Interviewer: The target is mitochondrial cytochrome c oxidase subunit 12 from Neurospora crassa.

Target sequence: MSDDERVTKPFKFVTGVDARFPNVNQTKHCWQNYVDYHKCILAKGEDFAPCRQFWLAYRSLCPSGWYQRWDEQREAGNFPVKLE

Starting nanobody: EVQLVESGGGLVQPGGSLRLSCAASGFYFDEGYFSWVRQAPGKGLEWIGRIYSDGRTKYNPSLKSLVTISRDNSKNTLYLQMNSLRAEDTATYYCAKQSLTYLVIYNPLDGLDYWGQGTTVTVSS

In silico complex, binder last:
Amino acid sequence: MSDDERVTKPFKFVTGVDARFPNVNQTKHCWQNYVDYHKCILAKGEDFAPCRQFWLAYRSLCPSGWYQRWDEQREAGNFPVKLE
Amino acid sequence: EVQLVESGGGLVQPGGSLRLSCAASGFYFDEGYFSWVRQAPGKGLEWIGRIYSDGRTKYNPSLKSLVTISRDNSKNTLYLQMNSLRAEDTATYYCAKQSLTYLVIYNPLDGLDYWGQGTTVTVSS
Repeated sequence: MSDDERVTKPFKFVTGVDARFPNVNQTKHCWQNYVDYHKCILAKGEDFAPCRQFWLAYRSLCPSGWYQRWDEQREAGNFPVKLE
Repeated sequence: EVQLVESGGGLVQPGGSLRLSCAASGFYFDEGYFSWVRQAPGKGLEWIGRIYSDGRTKYNPSLKSLVTISRDNSKNTLYLQMNSLRAEDTATYYCAKQSLTYLVIYNPLDGLDYWGQGTTVTVSS
């Protein structure tokens, strides 16, 4: 899966749970909450309390290395999804 | 609303150490990114470093060996530890909150939208 603007979801394993990829739904939810947090604060402001649910979710679901890399991409202007 | 208050400044002898604090309120501290910035008398602003919500830090390369930034989310407080202080470290030290909606950071002072009043450190014998 690429972390660019064409994040594909869900993974292609469509019949039953694939034991080799037990966290596929959590991976999708990680990315979605990270993006939704940043979209939310851009649209509503940093003090808009409902955005916090997305922050709490992605901090719980995502490996730190993933959102740290995404943070760096946003600061550099290289983030793959348009947030505004 | 958003408030940042620095403390811990004062007179210190050359070679000494000092820890500055920055108490924050008016927002979810644990989401926030913060910088320490200083301004020596008659000089421009000098960025010291940034701390992210997860505790990761970035430092001004010229100051990296002299400073450590940390945060305590349970106390809504930032810290700047300074070691081996010299006369040229005499300055007003500010903490500042990074805007999370400032899209691109071209230089380290970009996007600092709320500042404390500053605390003065004087390094003199």

Designer: All structures and binding effects here are computed estimates, with no experimental test behind them.

Interviewer: Numbering each chain sequentially, what does R56H/T101L do in the nanobody's CDR2 and CDR3?

Designer: It ranks about level with the start, which stays the running best. H56 still rests against target Q68 but lacks arginine's salt bridge to D71. L101 keeps threonine's contacts with target I41 and L42, while its backbone hydrogen bond to E46 goes. Both polar links appear dispensable in this combination.

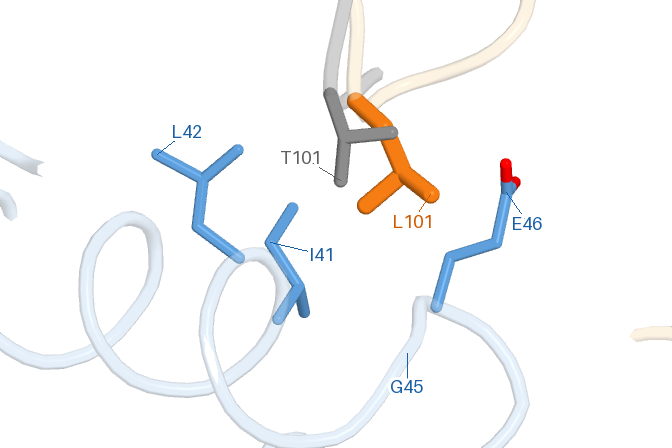
T101L, with the old side chain gray, the new one orange, and target I41, L42, G45 and E46 blue. Only one of the repeated predictions is pictured each time, with dashes for its possible hydrogen bonds; only those that persist from model to model count as bonds in the text.

Interviewer: What about E31I/F34L in CDR1, with S99D in CDR3?

Designer: That is a large predicted loss. E31 had bonded to target Y37 and R52, and S99 to E46, whereas F34 had no steady contact. The variant cannot be placed reliably, so its contacts cannot tell us which mutation is responsible.

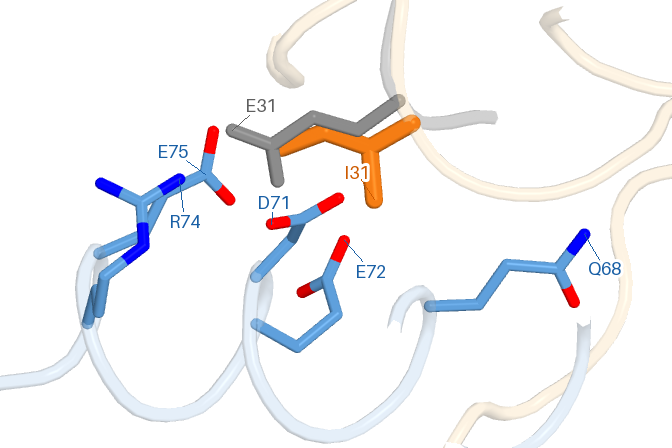
E31I, with the old binder overlaid on the new pose, near target Q68, D71 and E75.

Interviewer: How does Q98R/L103Q in CDR3 fare?

Designer: It ranks far worse. In the running best, Q98 grazes target E46 and L103 makes a hydrophobic contact with L42. The mutations add a positive charge and a polar amide, but without a dependable model of the complex, the cause stays open.

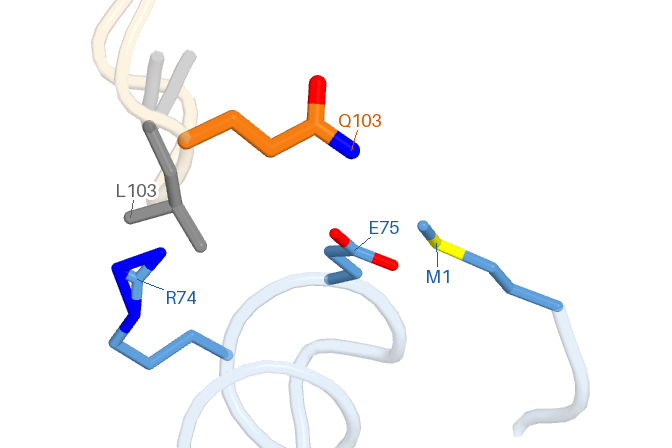
L103Q, with the old binder overlaid on the new pose, near target M1, R74 and E75.

Interviewer: And Y28S/D30V in CDR1, plus I105Y in CDR3?

Designer: It underperforms badly in silico, with no convincing binding orientation. Y28 and D30 had engaged target R52 through packing and a salt bridge, and I105 lay against E75. Removing both an aromatic ring and an acid from around that arginine could be costly, though the bulkier Y105 may contribute.

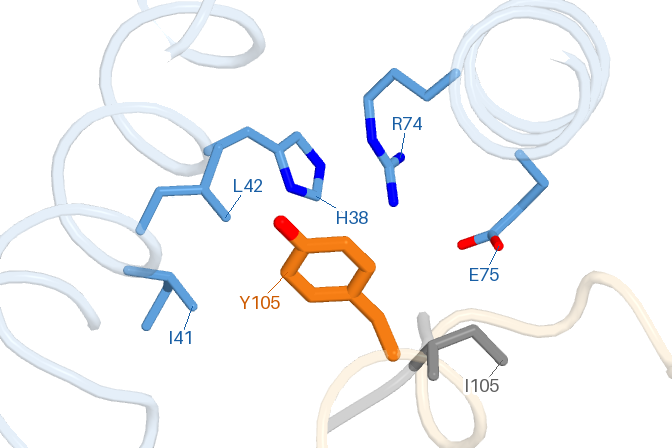
I105Y, with the old binder overlaid on the new pose, near target H38, L42 and E75.

Interviewer: What happens with E31I/S99N/L103T, across CDR1 and CDR3?

Designer: The ranking hardly moves, so the start stays. I31 gives up glutamate's bonds to target Y37 and R52 but lies against R52 and W55. N99 loses the hydrogen bond to target E46, and T103 leaves L42. Nonpolar contact may be enough at binder position 31.

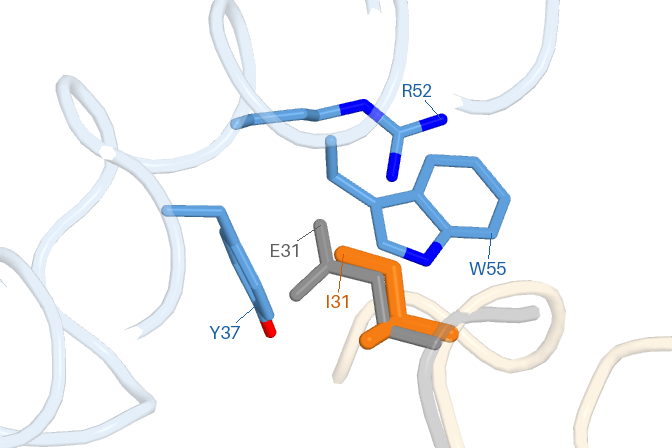
E31I beside target Y37, R52 and W55.

Interviewer: What does S53V/R56Q do in CDR2?

Designer: It is predicted to bind far more weakly, and its placement is uncertain. Valine lacks the hydroxyl of S53, which hydrogen-bonded to target R59, and glutamine cannot reproduce the salt bridge to D71. Since that bridge was also lost with R56H at little apparent cost, I suspect S53V, though it is not isolated.

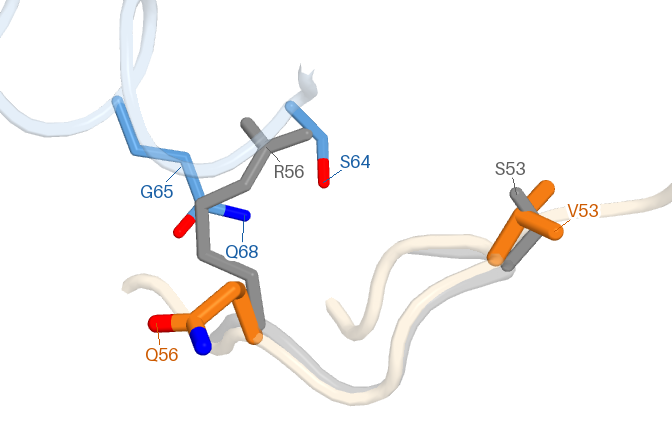
S53V/R56Q, with the old binder overlaid on the new pose, near target S64, G65 and Q68.

Interviewer: How about L100F/V104R in CDR3?

Designer: That makes a poorer predicted binder. F100 keeps leucine's contact with target I41 and reaches Y37 and H38, while R104 settles against G77, which valine only brushed. Meanwhile, binder D54 leaves target Y67, and binder T101 loses its backbone bond to E46. The larger side chains may gain contact locally while shifting the fit elsewhere.

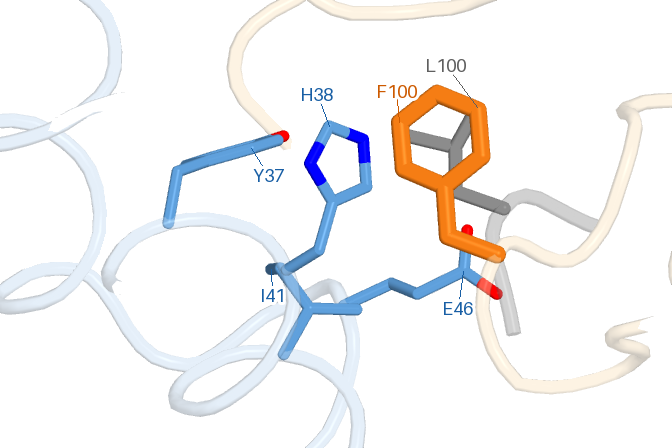
L100F among target Y37, H38, I41 and E46.

Interviewer: And Y28W/I105N, in CDR1 and CDR3?

Designer: It is roughly a tie and is not carried forward. W28 rests on target R52 as tyrosine did, suggesting that either aromatic ring serves. N105 loses isoleucine's packing against target E75 but retains the hydrogen bond between their backbones, which needs no particular side chain.

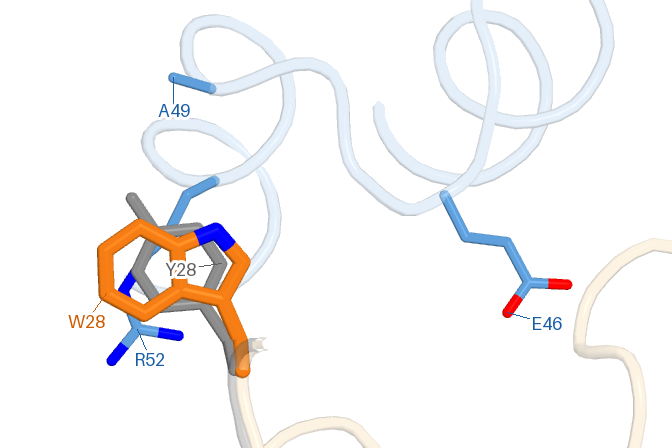
Y28W beside target E46, A49 and R52.

Interviewer: What comes of D30W in CDR1 with L100R/T101D in CDR3?

Designer: A steep predicted loss, with no trustworthy bound arrangement. Tryptophan removes the acid that paired with target R52. The other mutations put charges where L100 and T101 met the hydrophobic patch of target I41 and L42. Either change could plausibly hurt.

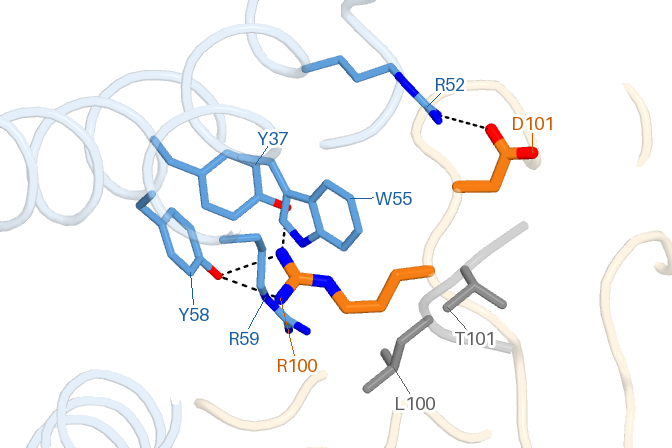
L100R/T101D, with the old binder overlaid on the new pose, near target Y37, R52 and W55.

Interviewer: Where does L103R/I105N in CDR3 rank?

Designer: Probably worse. R103 leaves target L42 for L83 and a backbone hydrogen bond with G77, while N105 keeps only a faint touch on E75. Binder D54 also ends up near target D71, acid beside acid. The new contacts may not repay those changes.

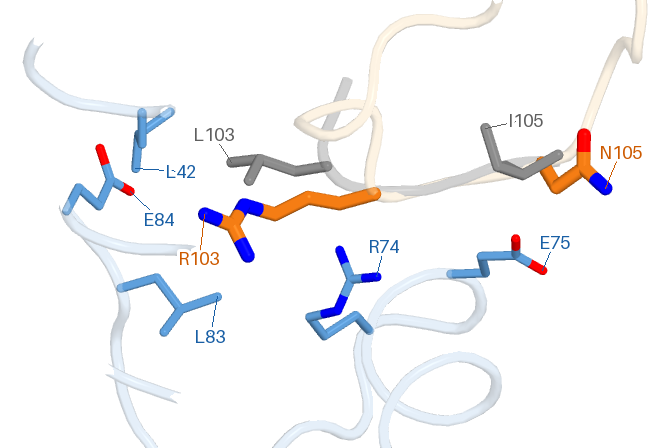
L103R/I105N with target L42, R74, E75 and L83.

Interviewer: What about D54L in CDR2 with S99N in CDR3?

Designer: The pair underperforms by a wide margin in silico. L54 contacts target W55, R59 and Y67 but loses aspartate's hydrogen bond to Q68, and N99 scarcely reaches E46. Binder S53 and R56 also lose their bonds to target R59 and D71. S99N appeared in a level round earlier, so disruption of CDR2's polar network by leucine seems the likelier cause.

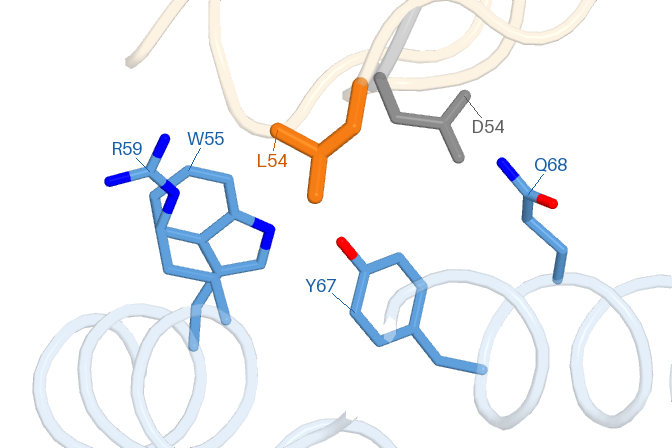
D54L among target W55, R59, Y67 and Q68.

Interviewer: And F34L/L103Q, in CDR1 and CDR3?

Designer: It is a much poorer predicted binder, with no well-defined position on the target. L103 had touched target L42, while F34 had no stable partner there. Both variants containing F34L fare badly, which may mean that phenylalanine supports the nanobody's own structure, but neither separates its effect.

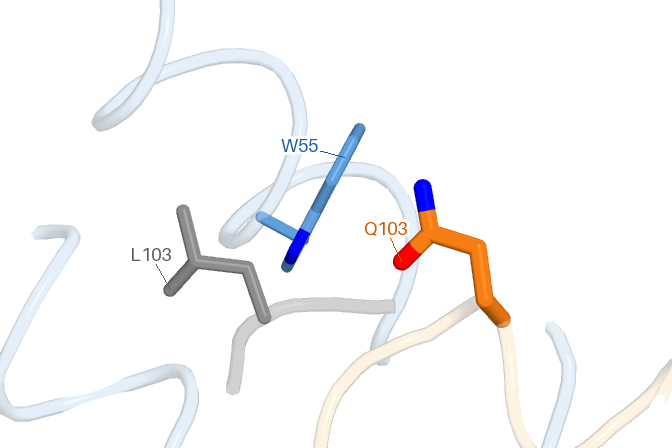
L103Q, with the old binder overlaid on the new pose, near target W55.

Interviewer: How does E31I in CDR1 do with L103Q/D113A in CDR3?

Designer: It outperforms the start in silico and becomes the running best. I31 keeps contact with target W55. Q103 still reaches target L42 and adds packing and a hydrogen bond with R74. A113 removes an acid close to target E46, plausibly easing repulsion. No mutation earns sole credit, and since L103Q also appeared in two heavy losses, any benefit from it seems to depend on context.

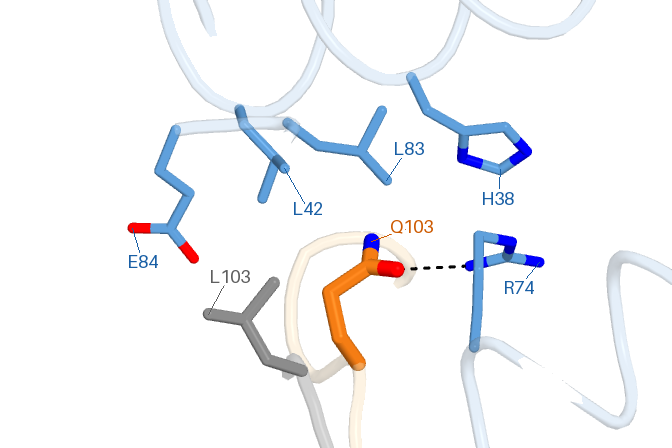
L103Q with target H38, L42, R74 and L83.

Interviewer: On that background, what does D30K/V104H do in CDR1 and CDR3?

Designer: It ranks far below the running best. K30 still touches target W55, but a positive charge replaces the acid that paired with R52. H104 adds a hydrogen bond to the backbone of target G77, while neighboring binder Q103 loses its hold on L42 and R74. Both the charge reversal and the disturbed loop are plausible causes.

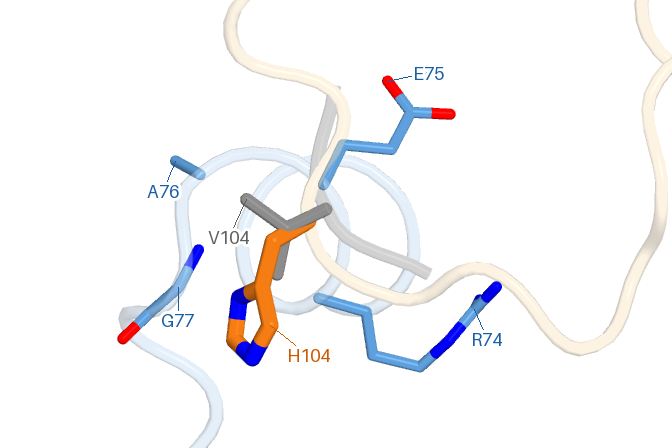
V104H beside target R74, E75, A76 and G77.

Interviewer: And S99D/Y102V in CDR3?

Designer: A slight predicted gain, and both mutations join the running best. S99 only skimmed target E46, and D99 now puts a like charge near it. Neither residue at binder position 102 makes a steady contact. Binder Y28 picks up target D47, but the contacts do not really explain the gain.

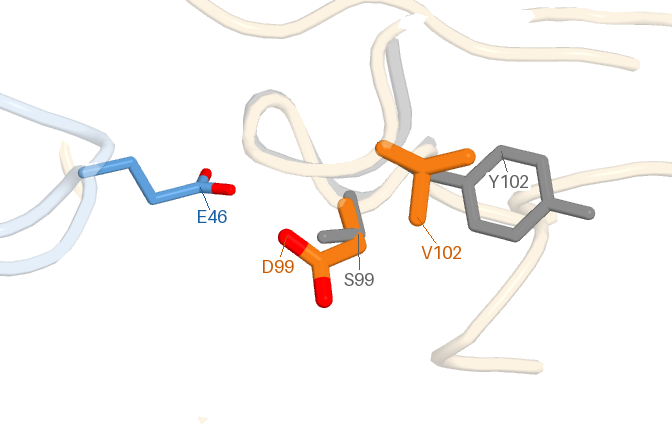
S99D/Y102V with target E46.

Interviewer: What about Y106R/L109F, also in CDR3?

Designer: It is predicted to bind slightly more tightly and becomes the running best. Neither original residue had a lasting target contact. R106 now just brushes target A76, and F109 still has no steady partner, so any benefit may be indirect, perhaps through loop shape.

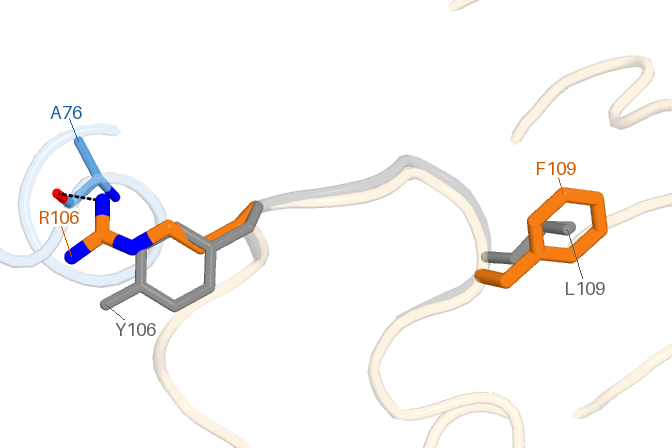
Y106R/L109F with target A76.

Interviewer: How does Q98R/D99N/Q103T in that loop compare?

Designer: It ranks about the same, leaving the running best in place. R98 trades a faint touch on target E46 for a salt bridge to E75, and N99 meets E46 without the like charge. However, the shorter T103 loses target L42 and the hydrogen bond to R74, though it still touches that arginine. The gains and losses may cancel.

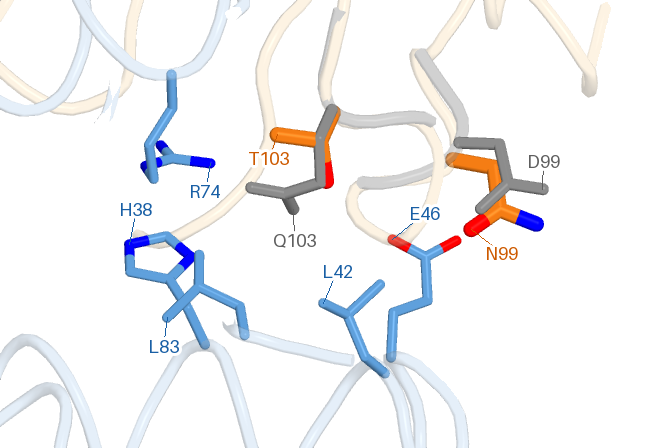
D99N/Q103T with target L42, E46 and R74.

Interviewer: Which design ranks best overall?

Designer: The one carrying E31I/S99D/Y102V/L103Q/Y106R/L109F/D113A. It is a far better predicted binder than the start, with a confidently modeled interface.

Its sequence: EVQLVESGGGLVQPGGSLRLSCAASGFYFDIGYFSWVRQAPGKGLEWIGRIYSDGRTKYNPSLKSLVTISRDNSKNTLYLQMNSLRAEDTATYYCAKQDLTVQVIRNPFDGLAYWGQGTTVTVSS

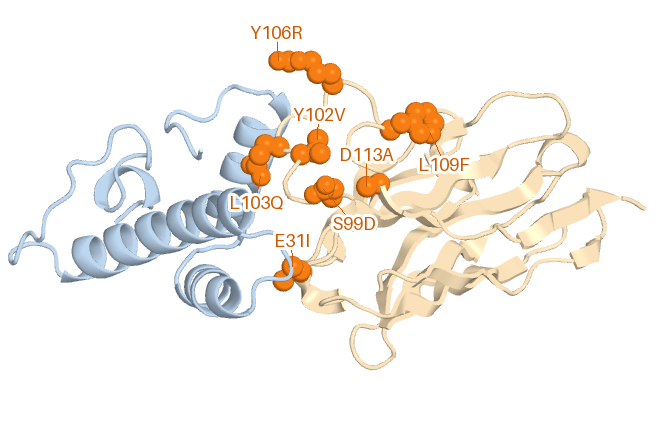
The whole final complex, with the target pale blue, the binder pale orange, and side chains that differ from the start as orange spheres.

Interviewer: What does this target want from a binder?

Designer: In CDR1, the predictions favor an aromatic residue at 28 and an acid at 30, both facing target R52, with isoleucine acceptable at 31 against W55. In CDR2, they favor keeping the small, polar S53 and D54 for hydrogen bonds to target R59 and Q68. Binder Y52 and K58 engage target E75, and binder R56 pairs with D71, although histidine seems tolerated at 56.

In CDR3, the favored design holds target E46 through K97 and the backbone of L100, with an uncharged alanine at 113. Binder T101 and Q103 cover target L42, glutamine being long and polar enough to bond with R74 as well. Binder V104 lies against target G77, and the backbone of I105 bonds to that of target E75.

The predictions argue against losing the binder's acid at 30, making 53 or 54 hydrophobic, charging 100 and 101, enlarging 104, or replacing F34 with leucine. These are inferences from combined mutations. An added contact or a single charge pairing is an unreliable guide, so each is best judged alongside what changes elsewhere in the interface.